The binder in this run covered a stretch of a bacterial PilZ domain-containing protein where an exposed strand, lined with greasy side chains, ran beside a cluster of charged, mostly basic residues.

Target sequence: MTREIVEKRRFPRHKVYTSGQLEMFDGSFPVSVEELSIEGLKIRSSGSVAPETHVAIRISVGRDIVFHGQVVWVMNMLTGEEHMYQMGLQIDAILDRGKEIIDIAEREILIQDLVVIIKRV

Starting binder, a 90-residue minibinder: SIKLRKKDYPEGLKEEILEDAMSAVMDDLEEQGFTGIADVSYSFQDENGNPVEGVPTEDSELVLPIHVTDAKTGEERNIKAYIPVVIEEQ

Structure prediction before any mutation:
Amino acid sequence: MTREIVEKRRFPRHKVYTSGQLEMFDGSFPVSVEELSIEGLKIRSSGSVAPETHVAIRISVGRDIVFHGQVVWVMNMLTGEEHMYQMGLQIDAILDRGKEIIDIAEREILIQDLVVIIKRV
Amino acid sequence: SIKLRKKDYPEGLKEEILEDAMSAVMDDLEEQGFTGIADVSYSFQDENGNPVEGVPTEDSELVLPIHVTDAKTGEERNIKAYIPVVIEEQ
């Protein structure tokens, strides 16, 4: 019996559609958050940030959740009247109402709770 | 790969399908230790590298230009990712 090792992702990614704010040392701009997981985000915006830049993504859906991470790729979108970008981020910290959530199991619960809240609204 | 069924897309390609495939390529590059910027426009080409306009009618490749950086060394280069497009008659 031959088994291929196909799974590359350690944590599920959830497709969502919610607004957020990308924050940097010297500025911020609105984004749409399109995918969530404990290790990554996928966002869309008319603004973009160069790969390897560290940013925070703030999502406020009844409470304030902040993801700290690094942009790992940028893709200019195919069509539209204005430039639109999709960006992939790797997450290195998650703050729930200002408190950093370190434990992996707690992060998974937080992500699941956040996805539920986003999809209800 | 991108699988297109002529019967399912008589009015053209769904951009979501193309975006998902290109996004997966970017995810794969990151997993290999690269960062990247994809160019604004993809194109299709046939097996001989000739441009294909509109919706592909035969097996082809989506071409995605990417500026990559090796995260460990900082070395930069421009590459093209080739995403197979398989036309299904069903």
């Amino acid at each position: 019996m031959t088994r291929e090792i196909v799974e590359k992702r350690r944590f599920p990614r959830h497709k969502v559609y919610t607004s957020g704010q990308l924050e940097m040392f010297d500025g911020s701009f609105p984004v749409s958050v399109e995918e969530l997981s404990i290790e990554g985000l996928k966002i869309r915006s008319s603004g973009s940030v160069a790969p390897e830049t560290h940013v925070a993504i703030r999502i406020s859906v009844g409470r304030d959740i902040v993801f700290h991470g690094q942009v790992v790729w940028v893709m200019n979108m195919l069509t539209g009247e204005e430039h639109m970008y999709q960006m992939g981020l790797q997450i290195d910290a998650i703050l729930d109402r200002g408190k950093e959530i370190i434990d992996i199991a707690e992060r998974e619960i937080l992500i699941q709770d956040l996805v539920v809240i986003i999809k209800r609204v | 790969s991108i699988k297109l069924r002529k019967k399912d897309y008589p009015e053209g390609l769904k951009e979501e399908i193309l975006e998902d495939a290109m996004s997966a390529v970017m995810d794969d590059l990151e997993e290999q230790g690269f960062t990247g910027i994809a160019d604004v426009s993809y194109s299709f080409q046939d097996e001989n590298g000739n441009p294909v306009e509109g919706v592909p009618t035969e097996d082809s490749e989506l071409v995605l230009p990417i500026h990559v950086t090796d995260a460990k060394t900082g070395e930069e280069r421009n590459i093209k990712a080739y995403i197979p497009v398989v036309i299904e008659e069903q």

In the starting model, the binder's first helix lay across the target's Trp73, Met75 and Met77, and its acidic side chains formed salt bridges with Lys8, Arg9, Arg13, Lys15, Lys42 and Arg44. The binder's second strand ran alongside the target's Val72 and Val74, joined to them by backbone hydrogen bonds. All structures and binding effects here were computed rather than measured, and the predictions may be mistaken.

A script chose the swaps, all in the binder. Each trial was built on, and compared with, the best design so far, called the working design.

Trial 1, Asp20Gln/Gly36Leu/Ile37Tyr, ranked lower than the start. Asp20 had formed a salt bridge with the target's Lys15, Gly36 had hydrogen-bonded through its backbone to Val72 and Val74, and Ile37 had rested on Pro51. The variant had no reliable pose, so its contacts were unknown. Losing a charge pair could have hurt, as could crowding the paired strands with larger side chains.

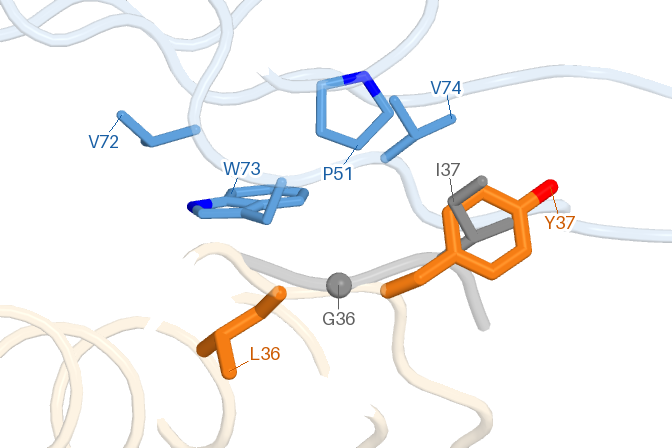
Gly36Leu and Ile37Tyr near the target's Pro51, Val72, Trp73 and Val74, with old side chains in gray, new ones in orange and target residues in blue. Each close-up shows one of several predicted models, with close polar atoms joined by dashes; the text goes by what most predictions agree on, which may be fewer bonds.

In trial 2, Met26Pro/Ile37Val/Val40Thr came out behind in the prediction. Met26 had leaned on the target's Trp73, Ile37 had met Pro51, and Val40 had only grazed Asn76, Met77 and Leu78. The new complex could not be modelled with confidence. Proline was the natural suspect, since it lacks the backbone NH that a helix needs, but the swaps were not tested separately.

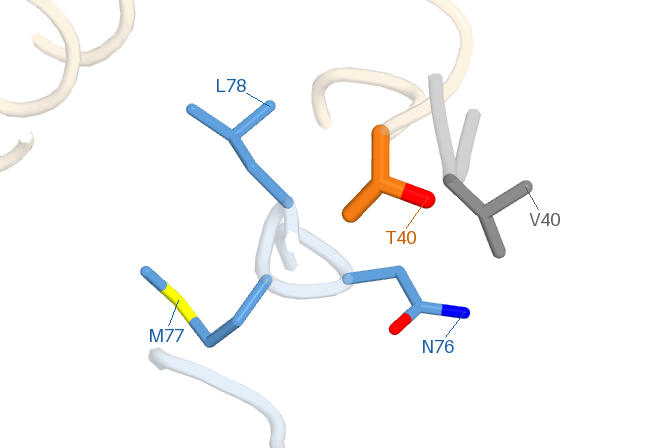
Val40Thr, laid onto the earlier design's pose, beside the target's Asn76, Met77 and Leu78.

Glu19Tyr/Val40Pro, in trial 3, ranked about level with the start and was not kept. The tyrosine removed the charge with which Glu19 had paired with the target's Arg44, next to Met77, while the proline replaced a valine at the fringe of the interface. With the pose uncertain, there was no telling whether both swaps were harmless or one offset the other.

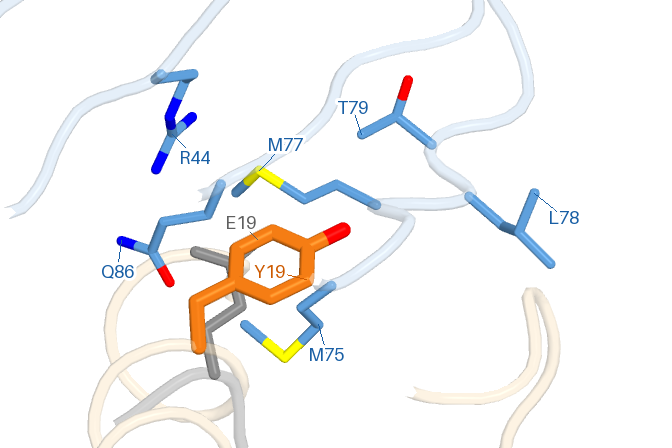
Glu19Tyr among the target's Arg44, Met75, Met77, Leu78, Thr79 and Gln86.

Trial 4 introduced Glu16Tyr/Asp39Leu and gave a poorer predicted binder. Glu16 had only brushed the target's Lys15, and Asp39 had done the same with Asn76. Such faint contacts did not explain the drop, and the variant offered no dependable pose to inspect.

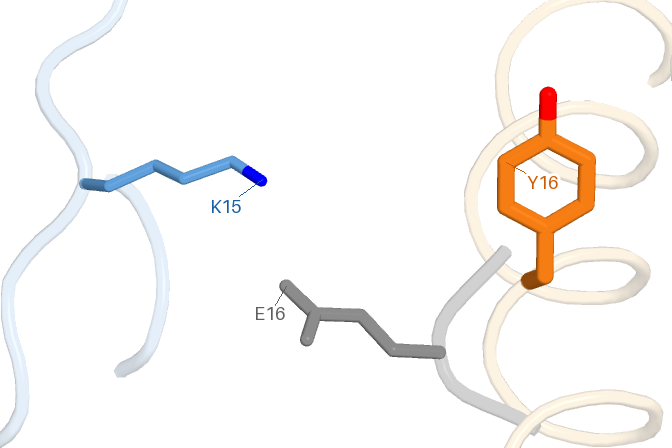
Glu16Tyr, placed on the earlier design's pose, near the target's Lys15.

With Glu31His/Ile37Val, trial 5 ranked far higher and became the working design. Glu31 had lain against the target's Lys8, whereas the histidine made no lasting contact. Val37, one carbon smaller than isoleucine, still rested on Pro51. The gains appeared elsewhere along the helix: Met22 reached the target's Met77, Met26 reached Met75, and Ser23 added a hydrogen bond to Gln86. The helix may have settled more snugly, though neither swap could be credited alone. Val37 had also been part of trial 2, so it was no guarantee of improvement.

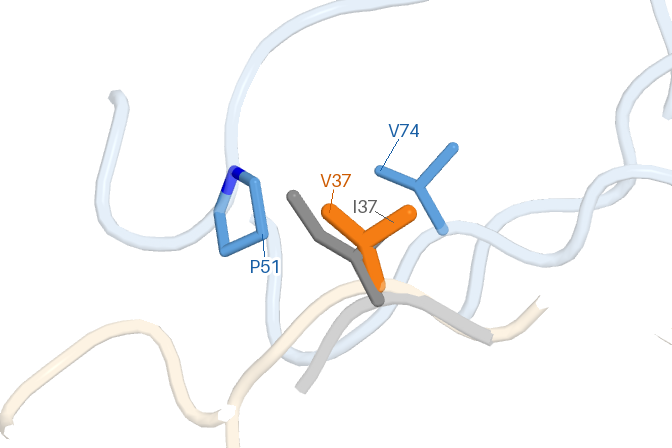
Ile37Val next to the target's Pro51 and Val74.

Trial 6, Glu19Leu/Ser23Asp, was predicted to destabilize the complex relative to the new working design. Glu19 had by then been sitting on the target's Met77, close to the like-charged Glu34, and the leucine lay against Arg44 instead. Asp23 traded the serine's hydrogen bonds to Lys42 and Gln86 for salt bridges with Lys15 and Lys42. Meanwhile the target's Arg13 switched partners, from the binder's Asp27 to Glu30. New salt bridges need not be a net gain, since charged groups must shed water to form them.

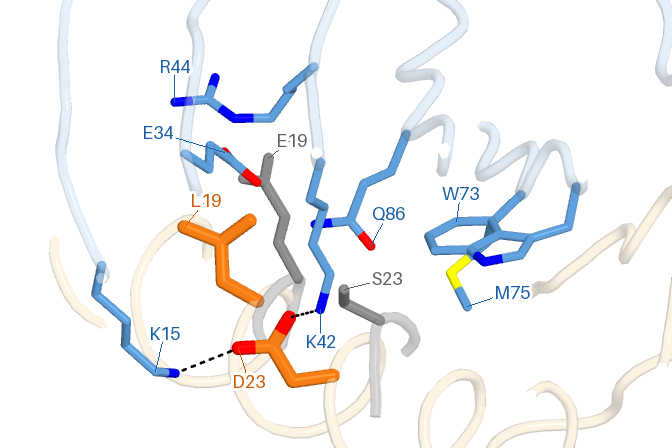
Ser23Asp and Glu19Leu with the target's Lys15, Glu34, Lys42, Arg44, Trp73, Met75 and Gln86.

Asp20Glu/Val40Leu/Ala71Gly ranked lower in trial 7. Position 20 lost its faint contact with the target's Lys15 and Tyr17. Leu40 did what the valine had done in the working design, touching Met75 and making backbone hydrogen bonds to Asn76 and Leu78. Ala71 had rested on the target's Pro51, but the glycine only skimmed Glu52. Removing that methyl group may have cost some packing and loosened the binder's loop.

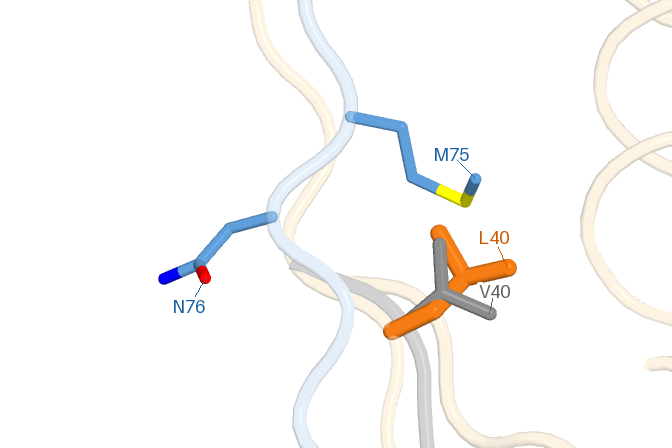
Val40Leu beside the target's Met75 and Asn76.

The Asp27Glu/Gly36Ile variant of trial 8 was expected to be a much weaker binder. Asp27 had bridged to the target's Arg13 and Lys42, despite the nearby acidic Glu35, and Gly36 had paired with Val72 and Val74. No trustworthy pose emerged. Glutamate kept the charge but lengthened its reach, which might have spoiled the geometry. As in trial 1, a bulky replacement for Gly36 accompanied a loss, suggesting little room there.

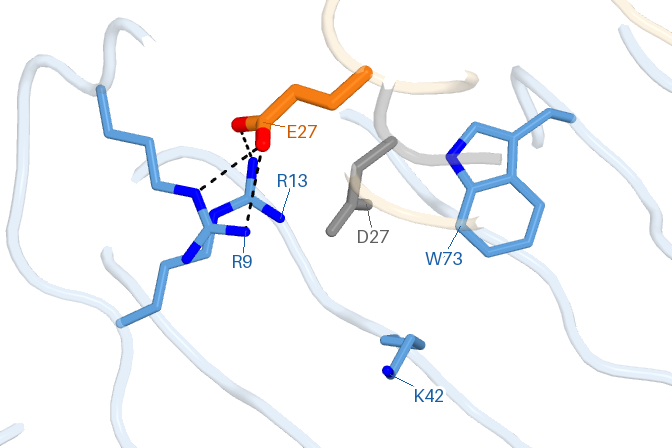
Asp27Glu facing the target's Arg9, Arg13, Lys42 and Trp73.

In trial 9, Asp20Ser/Met26Ile fell far behind in the prediction. Ser20 had no steady partner where the aspartate had made only glancing contact. Ile26 touched the target's Trp73 and Met75, just as the methionine had. Around them, however, the binder lost the links from Ser23 to Gln86, Asp27 to Lys42 and Tyr42 to Thr79, while its Glu30 gained a salt bridge to Arg13. Isoleucine branches close to the backbone and may have seated the helix differently from flexible methionine.

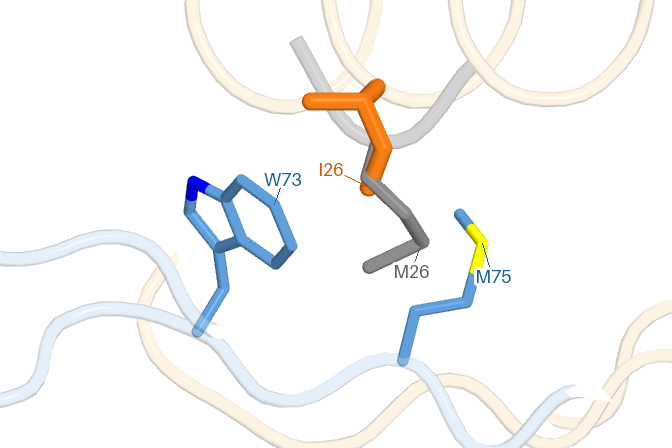
Met26Ile against the target's Trp73 and Met75.

Trial 10 combined Glu16Phe/Met26Leu/Asp39Arg and ranked far lower. Glu16 had hardly reached the target's Tyr17, but Met26 had covered Trp73 and Met75, and Asp39 had hydrogen-bonded to Asn76. The variant's placement was too uncertain to read. Leucine might have fitted less well than methionine, or arginine might have been unwelcome on a target already rich in positive charge.

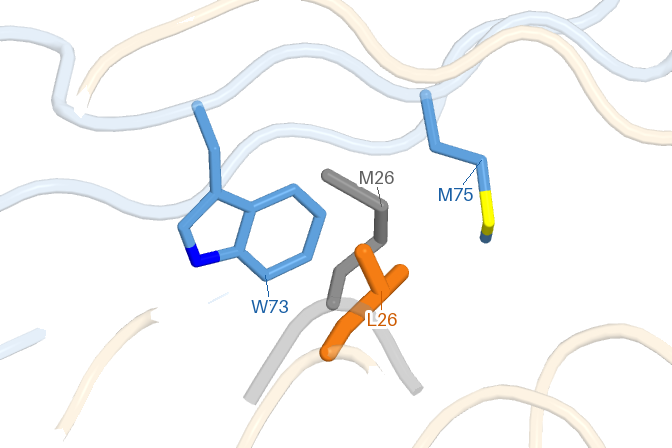
Met26Leu by the target's Trp73 and Met75.

Ala38Ile/Asp39Pro/Tyr42Val made trial 11 a much poorer predicted binder. Ala38 had formed backbone hydrogen bonds with the target's Val74 and Asn76, Asp39 had also bonded to Asn76, and Tyr42 had lain on Thr79. There was no convincing pose for the variant. Added bulk at 38 and a proline at 39 could each have distorted the strand pairing, and the shorter valine might not have reached Thr79.

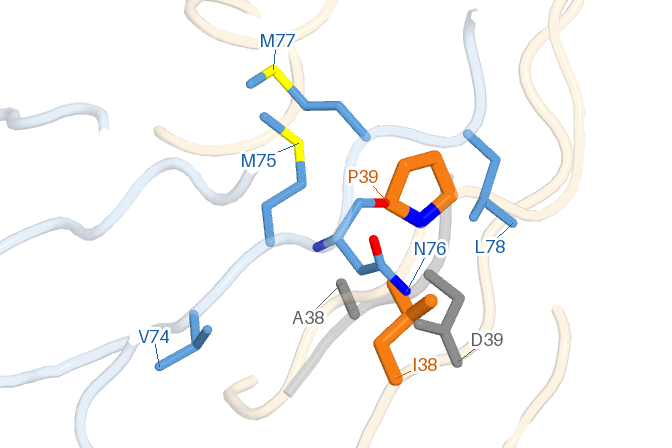
Ala38Ile and Asp39Pro, overlaid on the earlier design's pose, along the target's Val74, Met75, Asn76, Met77 and Leu78.

For trial 12, Glu16Ser/Asp20Ser/Glu30Tyr was predicted to destabilize the complex. Ser16 stayed clear of the target, while Ser20 found a hydrogen bond to Lys15. Glu30 had both touched and hydrogen-bonded to the target's Trp73, but the tyrosine turned to Val72 and bonded to Gln90. The binder's Phe34 also left Trp73. Although Asp27 picked up a hydrogen bond to that tryptophan and small contacts formed elsewhere, poorer coverage of its ring may have outweighed them.

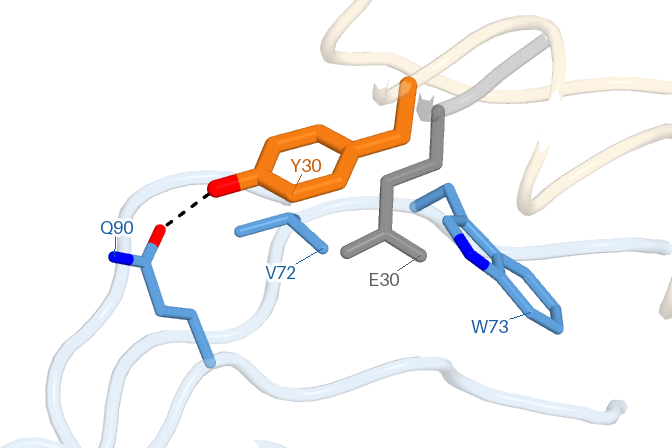
Glu30Tyr near the target's Val72, Trp73 and Gln90.

Trial 13, Met22Leu/Val37Tyr, came out behind in the prediction. Leu22 kept the methionine's contacts with the target's Met75 and Met77 but no longer reached Thr79. Tyr37 retained Pro51 and added Val74. The binder's strand gained some packing, yet Glu19 left Met77, and the hydrogen bonds from Ser23 to Gln86 and Asp39 to Asn76 disappeared. One reading was that more contact along the strand had come at the expense of the helix and the polar links.

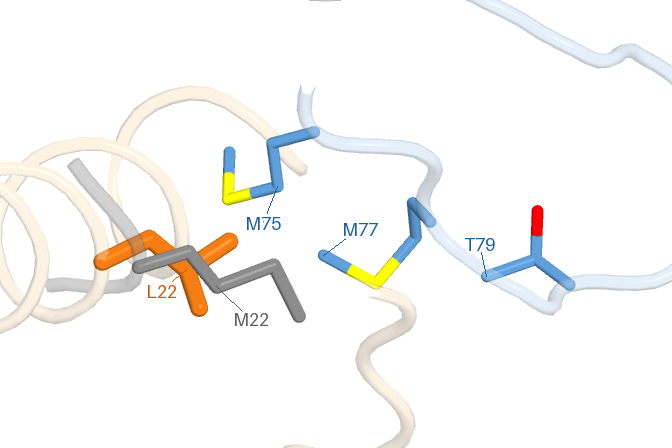
Met22Leu with the target's Met75, Met77 and Thr79.

Trial 14, Glu19Leu/Thr35Arg/Val37Gln, came out ahead in the prediction and became the working design. Leu19 lay against the target's Arg44 and Met77, with no charge to repel Glu34. Arg35 touched Val72 as the threonine had, Gln37 shifted from Pro51 to Val74, and the binder's Ala71 moved from Pro51 to Glu52. Replacing an awkward charge with a greasy side chain plausibly helped. Still, the same leucine had lost alongside Asp23 in trial 6, where it missed Met77, so any benefit seemed to depend on the accompanying swaps.

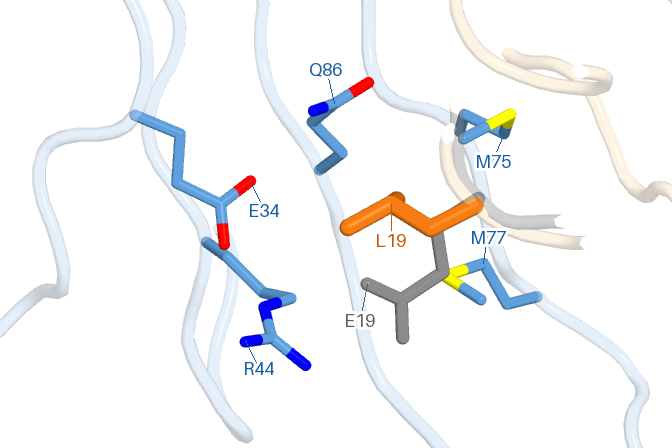
Glu19Leu amid the target's Glu34, Arg44, Met75, Met77 and Gln86.

With Leu18Met/Ala38Asp/Ala71Ser, trial 15 was expected to be a far weaker binder than that design. Leu18 had only grazed the target's Thr79, Ala71 had met Glu52, and Ala38 had paired with Val74 and Asn76. The modelling settled on no reliable pose. A charge confined between the strands, near greasy target side chains, was a plausible cause, though it was not isolated.

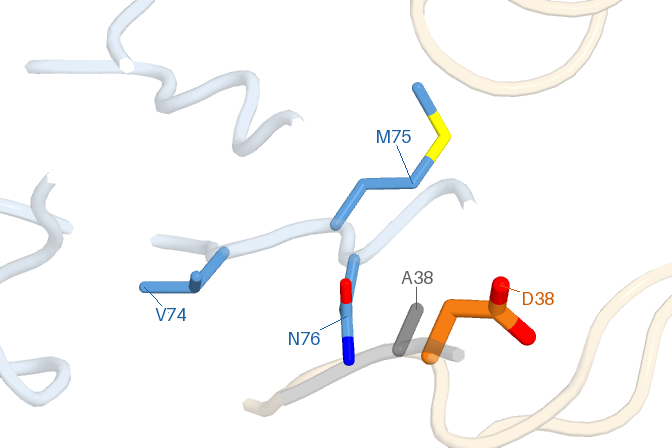
Ala38Asp beside the target's Val74, Met75 and Asn76.

In trial 16, Ala38Tyr/Tyr82Phe ranked far lower. Position 82 made no steady contact with the target before or after, which pointed toward position 38. Tyr38 preserved the backbone hydrogen bonds and pressed against the target's Trp73 and Met75, the surface that the binder's Met26 used. Despite a few new contacts, the helix lost the links from Leu19 to Met77, Ser23 to Gln86 and Asp27 to Arg13. The large ring probably intruded on space the helix needed.

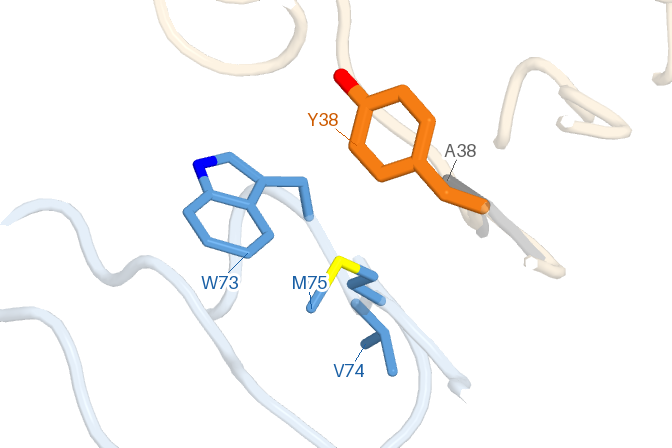
Ala38Tyr against the target's Trp73, Val74 and Met75.

The best design overall came from trial 14 and carried Glu19Leu/Glu31His/Thr35Arg/Ile37Gln relative to the start. It ranked far higher than the starting binder, and its interface was modelled with confidence.

Final binder: SIKLRKKDYPEGLKEEILLDAMSAVMDDLEHQGFRGQADVSYSFQDENGNPVEGVPTEDSELVLPIHVTDAKTGEERNIKAYIPVVIEEQ

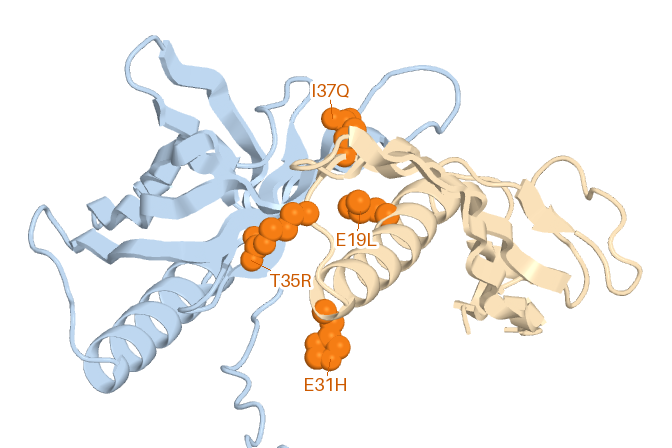
The whole final complex, with the target in pale blue, the binder in pale orange and the side chains that differ from the start as orange spheres.

For this target, the predictions favored a binder strand that paired through its backbone at positions 36, 38 and 40 with the target's Val72, Val74, Asn76 and Leu78. Glycine at 36 and alanine at 38 were preferred, as every variant with something larger at either site ranked lower. Position 37 was more accommodating, with valine and glutamine each appearing in an improved design, and Asp39 supplied a hydrogen bond to Asn76.

On the helix, the predictions favored flexible methionines at 22 and 26, with leucine at 19 in the final combination, covering the target's Trp73, Met75 and Met77. Glu30 and the nearby Phe34 helped enclose the tryptophan. Small, neutral Ser23 bonded to the target's Lys42 and Gln86, and short, acidic Asp27 paired with Arg13 and Lys42.

Because swaps always came in groups, these preferences remained inferences. They argued against bulk or charge at 36 and 38, proline within the helix, branched substitutes for the methionines, and any new contact gained by pulling the helix away from its existing partners.